Designing a minibinder against GrlR

The target is GrlR, a negative regulator of type III secretion, from Acetobacter.

Target sequence: MHMEDGLYAVNFSTANDSGSGVFYVRNNIIRGGDSGMAYFGSYSEDQNGNILGVLRISTHDSSVTSVFGPQAKDFDLIVKGQHNSGNLNLTAIAPDLGNASMKITGRRLLG

Starting binder sequence: MDRFFRIFLELAKIMKDRQKENGMTKEEAKESFGRTMKGYYQLVKEDDNFDDLFDENLSDEEFEEMVKEIIELINQ

Computed backbone of the complex, before any changes:
Amino acid sequence: MHMEDGLYAVNFSTANDSGSGVFYVRNNIIRGGDSGMAYFGSYSEDQNGNILGVLRISTHDSSVTSVFGPQAKDFDLIVKGQHNSGNLNLTAIAPDLGNASMKITGRRLLG
Amino acid sequence: MDRFFRIFLELAKIMKDRQKENGMTKEEAKESFGRTMKGYYQLVKEDDNFDDLFDENLSDEEFEEMVKEIIELINQ
């Protein structure tokens, strides 16, 4: 089953920190955010639920620290992983932050 | 191949916008894009779930040429 349009609650973590946010998904476009960051991107999904995507992450509240640390204010993530029945299990890396990695899990809220 | 190329074209557009907004020079933006493309390649090239993204015969050298082509499109 393809990734349906709608809202997804997401949790993301690194070795040192974790956080949560929301993805709004429509027509293979992702928009979203959390208390400190806005997310802008797109993805593709194959017939087996394999996800490949890119996100631009931009700070909207300079008082909030990213899970990658205080220097990480505006950066890109490349993302791969799996979608299965409204659940996301993704790995992301930030190439401009020394390939810092992040796990992202998600679940669909509106269906 | 089309999924891989399409995602990289979207990334190139995002990075061109960052160049304009964040004061990044044209050369800094190209270097950042190159790192990102290389990161994607390394992330997926040995993952069996993404075997359909690459020609079986795509060499590291052919990938670098593809990155050069995308960088030229950014300059439009």

All structures and outcomes here are computed predictions, and none has been tested in the lab.

Is binding to the target enhanced by the R3->P variant? No, it is predicted to be diminished. In the starting design, our first baseline, R3 sits in helix 1, forms a salt bridge with the target's D46, and hydrogen bonds to its S44 and N50 backbone. Proline can offer none of these bonds, which may be why the variant has no reliable placement on the target.

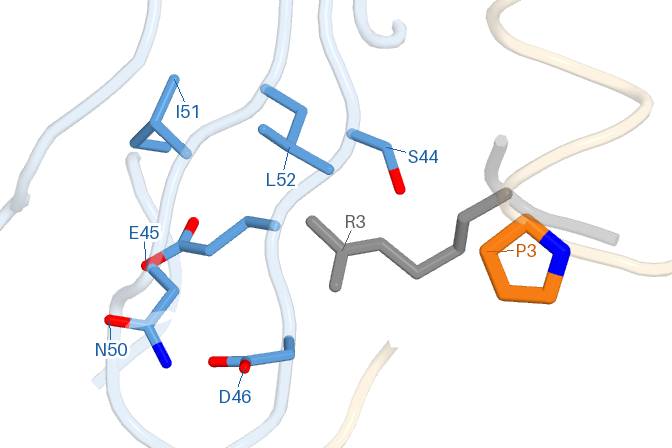
R3->P beside target S44, D46 and N50, with the old side chain in gray, the new one in orange and the target's residues in blue. Throughout, dashed lines are the polar contacts of just the one model drawn; the text goes by what most predictions agree on, which may be fewer bonds.

What do I7->M, R18->E and E21->K do to the strength of the complex? Nothing notable, by prediction, so the baseline stays. The binder does dock differently, however. Position 7 keeps the target's V54 but trades Y43 for D76. The two charge reversals, also in helix 1, give up salt bridges to the target's D76 and R56. Both residues now lie near its K80, which attracts E18 and repels K21, so gains and losses may simply cancel.

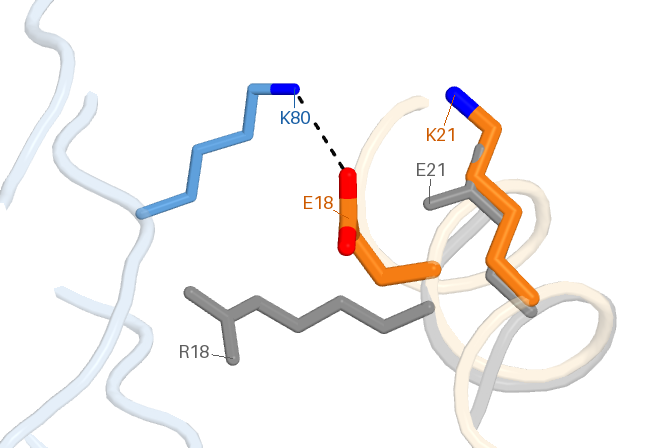
R18->E and E21->K near target K80, with the old binder laid onto the new pose.

Compared with the baseline, does the version with R18->Q, N22->Y and L43->I bind better? No, predicted binding declines, and no clear docking emerges. Glutamine cannot reproduce R18's salt bridge to the target's D76. Tyrosine adds bulk to a loop that only grazed the target's D74, and isoleucine reshapes a helix 2 residue that rested against its I78 and K80. Any of these could be responsible.

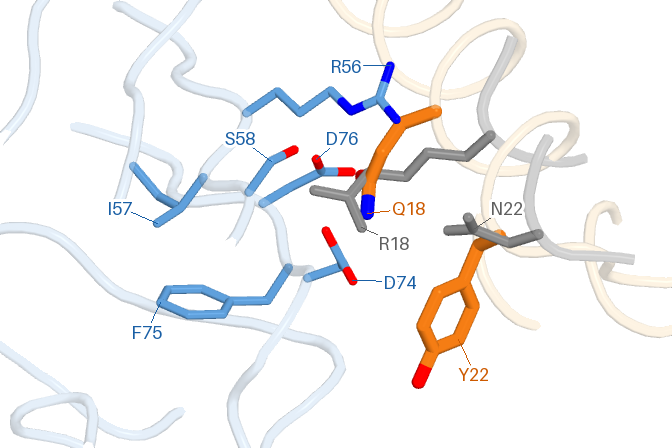
R18->Q and N22->Y near target R56, D74 and D76, with the variant laid onto the earlier design's pose.

Do R3->E, Y40->V and F50->Y leave binding unchanged? No, predicted binding goes up sharply, and this variant becomes the baseline. E3 keeps the hydrogen bond to the target's S44 but loses D46 and N50. In helix 2, the smaller V40 holds on to the target's I78 while releasing L52 and the G53 backbone. The loop residue Y50 still lies against the target's N50 and I51, trades K80 for L52, and adds a hydrogen bond to the I51 backbone.

The whole binder shifts, bringing its E10 onto the target's I29 and its I14 and R18 onto F40. R18 also leaves the like-charged R56, at the cost of its salt bridge to D76. This new seating plausibly explains the gain, though no single mutation can take the credit.

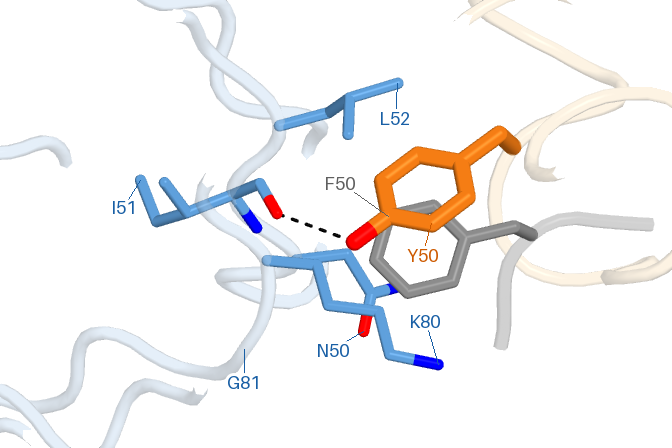
F50->Y among target N50, I51, L52, K80 and G81.

Does the I7->F variant enhance binding? No, binding is expected to be greatly diminished. I7 nestles against the target's Y43 and V54, whereas with phenylalanine the binder finds no dependable position. Both side chains are hydrophobic, so shape is the likely problem: a rigid ring may not fit this space.

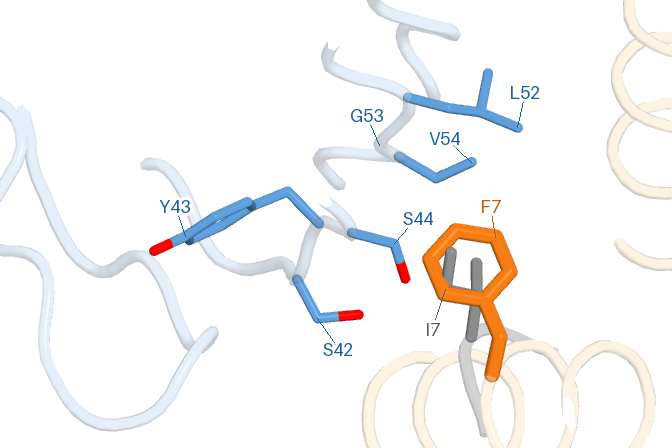
I7->F beside target Y43, S44 and V54.

What do E3->K, N22->H and Y50->R do to the complex? They are predicted to weaken it severely, leaving its arrangement uncertain. The mutations replace residues that touched the target's S44, its D74, and its stretch from N50 to L52, respectively. Swapping the Y50 ring for a flexible, charged chain looks costly, but the three effects cannot be separated.

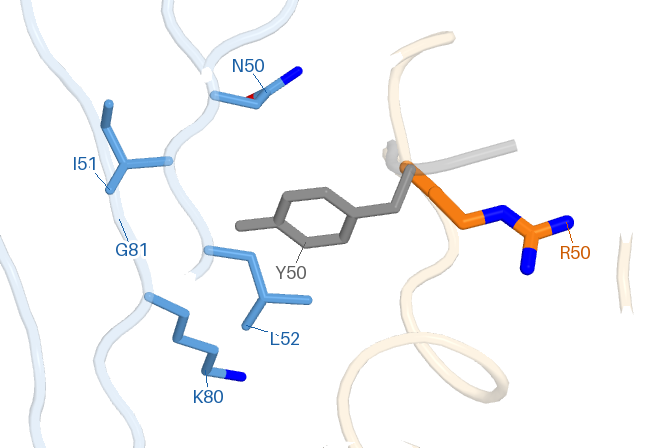
Y50->R near target N50, I51 and L52, with the variant laid onto the earlier design's pose.

Does the version with V44->P, N49->E and F54->S improve on the baseline? No, computed binding declines steeply, with no convincing complex. The binder's V44 only brushed the target's L52, but proline there could disrupt helix 2. In the following loop, N49 lay against the target's N50, and F54 covered its S44 and L52. Adding a charge and removing a ring may further unsettle this region.

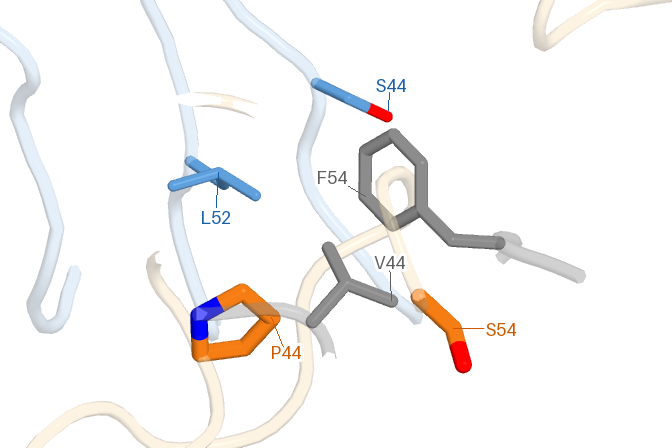
F54->S and V44->P near target S44 and L52, with the variant laid onto the earlier design's pose.

Does N22->G leave binding unchanged? Yes, it is about the same in the prediction, and the baseline keeps N22. The asparagine leans on the target's D74, while glycine makes no lasting contact. That touch apparently contributes little.

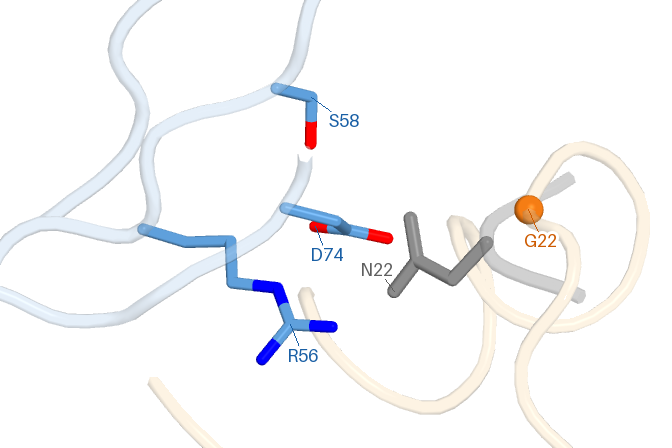
N22->G near target R56, S58 and D74.

Is binding enhanced by the G23->R variant? Yes, it is predicted to be enhanced, and this becomes the baseline. G23, in the loop after helix 1, had no persistent contact with the target. Arginine reaches across to form a salt bridge with D74 and hydrogen bonds to S58 and the T59 backbone. A long, positive side chain with several hydrogen bond donors seems well suited to this polar patch.

Elsewhere, the binder's S32 gains hydrogen bonds to the target's R56 and D76, and Y50 gains one to the G81 backbone. These gains appear to outweigh the lost contacts, including the bond from the binder's R18 to S58.

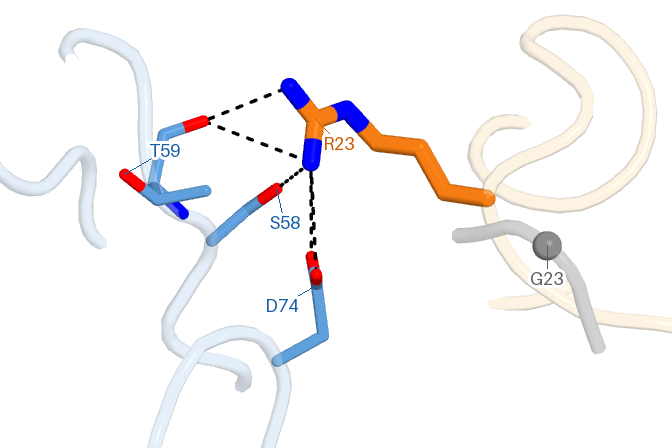
G23->R beside target S58, T59 and D74.

What do E10->P, I14->E and S32->T do to binding strength? They weaken it greatly in the prediction, and the binder shifts. Proline, a poor fit within helix 1, loses E10's salt bridge to the target's R31 and its contact with I29. E14 pairs with R31 instead, but leaves F40 and R56, which isoleucine covered. In helix 2, T32 only skims the target's R56, D76 and D96, all of which serine hydrogen bonded. The damage could come from several places.

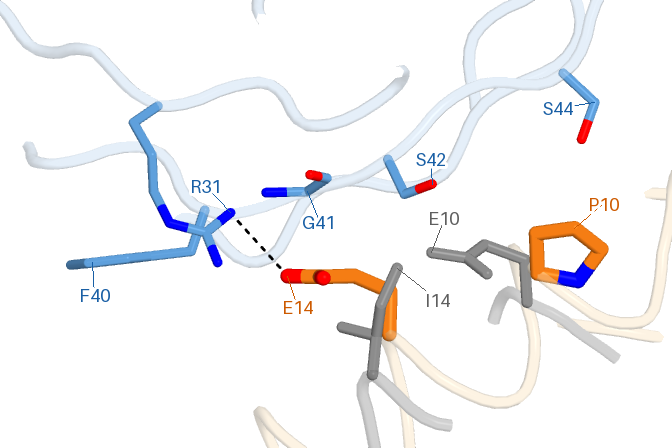
I14->E and E10->P near target R31, F40 and S42, with the old binder laid onto the new pose.

Against the baseline, does the version with L11->I, M24->I and D47->R bind better? No, predicted binding falls a long way, and no trustworthy docking remains. L11 lay against the target's V54 and D76, and M24 against its R56. Isoleucine branches closer to the backbone and may fit either spot less well. The binder's D47 had no stable contact, so the interface says little about that charge reversal.

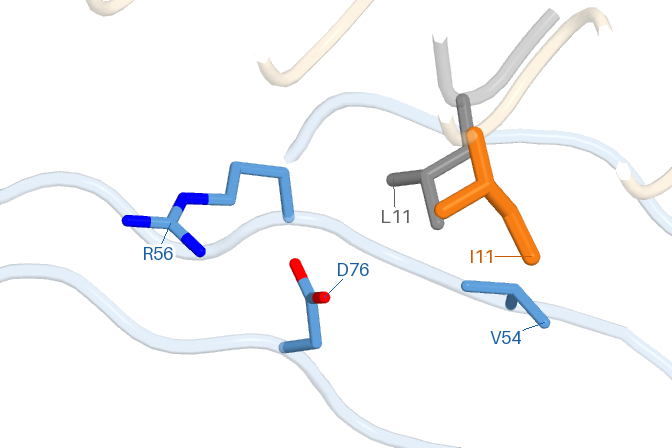
L11->I near target V54, R56 and D76, with the variant laid onto the earlier design's pose.

Does S32->T on its own leave binding unchanged? No, modelled binding goes down sharply. Threonine keeps the hydrogen bond to the target's D96 but loses those to R56 and D76. The binder's R18 also slips off the target's F40 and back toward the like-charged R56. One extra methyl group seems enough to keep the hydroxyl from sitting among all three partners.

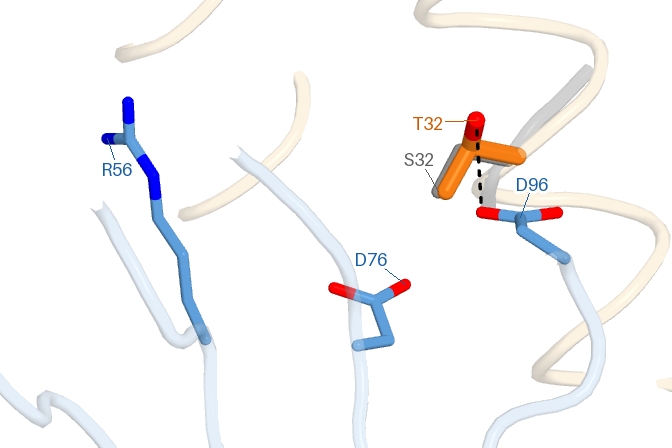
S32->T among target R56, D76 and D96.

Is binding enhanced by the variant with E10->D, Y50->I and L53->Y? No, it is predicted to be much diminished. The shorter D10 hydrogen bonds to the target's S42 but no longer reaches R31 or I29. I50 touches only the target's K80, giving up tyrosine's packing and its bonds to the I51 and G81 backbones. Y53 keeps the target's S44 and adds packing and a backbone hydrogen bond at L52, but the combination still seems to lose more than it gains.

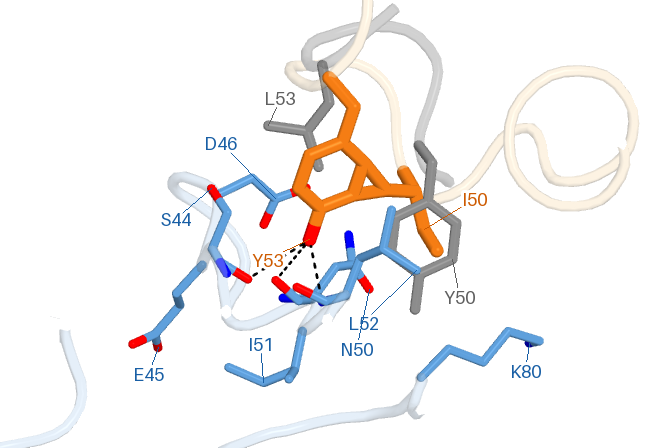
Y50->I and L53->Y near target S44, N50, I51, L52 and K80.

What does L53->F do to the strength of the complex? It is expected to weaken it substantially. Leucine touches only the target's S44, whereas phenylalanine also spreads over E45, D46, N50 and L52. Meanwhile, the binder's E3 loses its packing on S44, S32 its bond to D76, and R35 its contact with P95. The ring may win its extra contacts by nudging the binder out of a better fit.

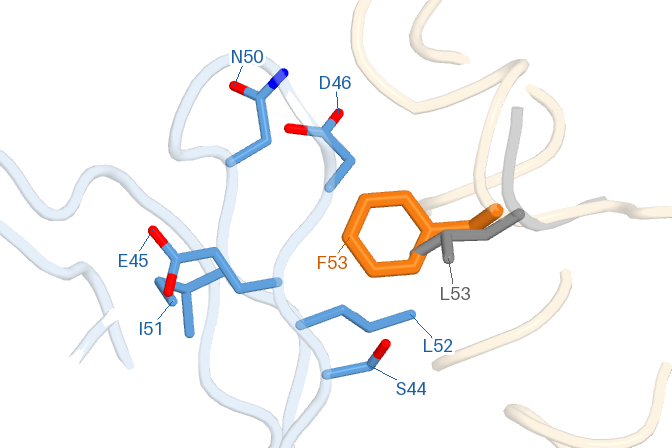
L53->F beside target S44, E45, D46, N50 and L52.

Does the version with I14->E alone bind better than the baseline? No, predicted binding declines greatly. Glutamate stays against the target's F40 and forms a salt bridge with R31, but loses R56. The binder's E10 loses its own bridge to R31, so the new pairing merely replaces an old one. Hydrogen bonds from the binder's R23 to S58 and from S32 to R56 vanish too. A hydrophobic side chain probably suits this spot better than a competing charge.

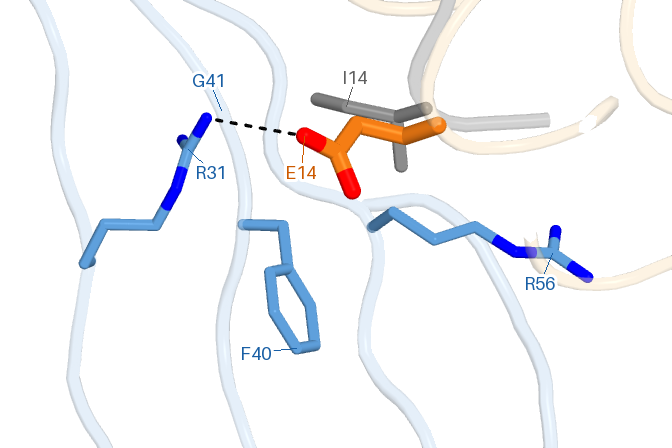
I14->E among target R31, F40 and R56.

Do L11->G, R23->A and L43->A leave binding unchanged? No, computed binding drops steeply, and the binder has no well-defined placement. All three trim side chains that met the target: L11 at V54 and D76, R23 at S58, T59 and D74, and L43 at K80. Glycine may also loosen helix 1, though each mutation's share is unknown.

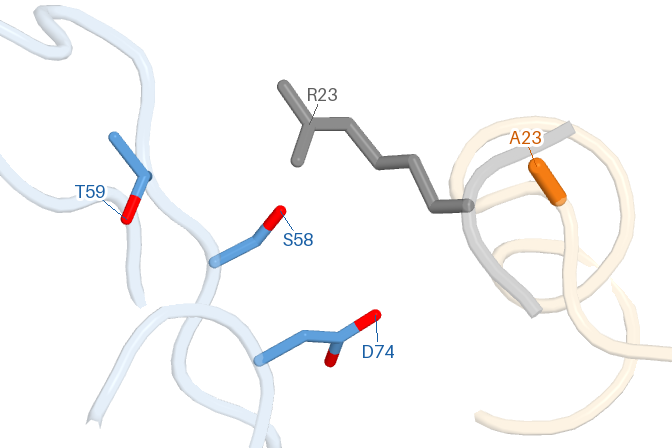
R23->A near target S58, T59 and D74, with the variant laid onto the earlier design's pose.

The best design overall carries R3->E, Y40->V, F50->Y and G23->R. It is predicted to bind far better than the starting design, with a confidently modelled interface.

Final binder sequence: MDEFFRIFLELAKIMKDRQKENRMTKEEAKESFGRTMKGVYQLVKEDDNYDDLFDENLSDEEFEEMVKEIIELINQ

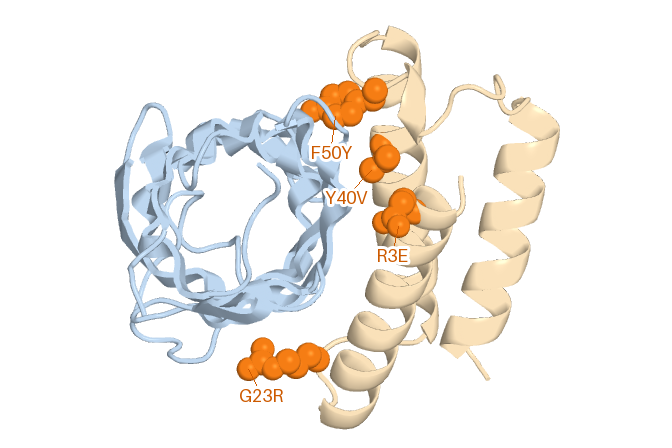
The final complex, with the target in pale blue, the binder in pale orange and the side chains that differ from the start as orange spheres.

The predictions favor a binder that lays aliphatic side chains across GrlR's strands: I7 and L11 at the target's V54, I14 at F40, V40 at I78, and L43 at K80. Around these they favor precisely sized polar groups. The clearest cases are an arginine at position 23 for the target's D74, S58 and T59, and a small serine at 32 among its R56, D76 and D96. Glutamates at 3 and 10, facing the target's S44 and R31, and a tyrosine at 50, bonding to its backbone, also belong to the preferred design. Those three, like L11, V40 and L43, were only ever changed alongside other residues.

The predictions disfavor phenylalanine at binder positions 7 and 53, glutamate at 14, threonine at 32 and proline at 3, and every variant with a new proline in a helix fares worse. An added contact or salt bridge seems to pay off here only when the rest of the binder stays well seated.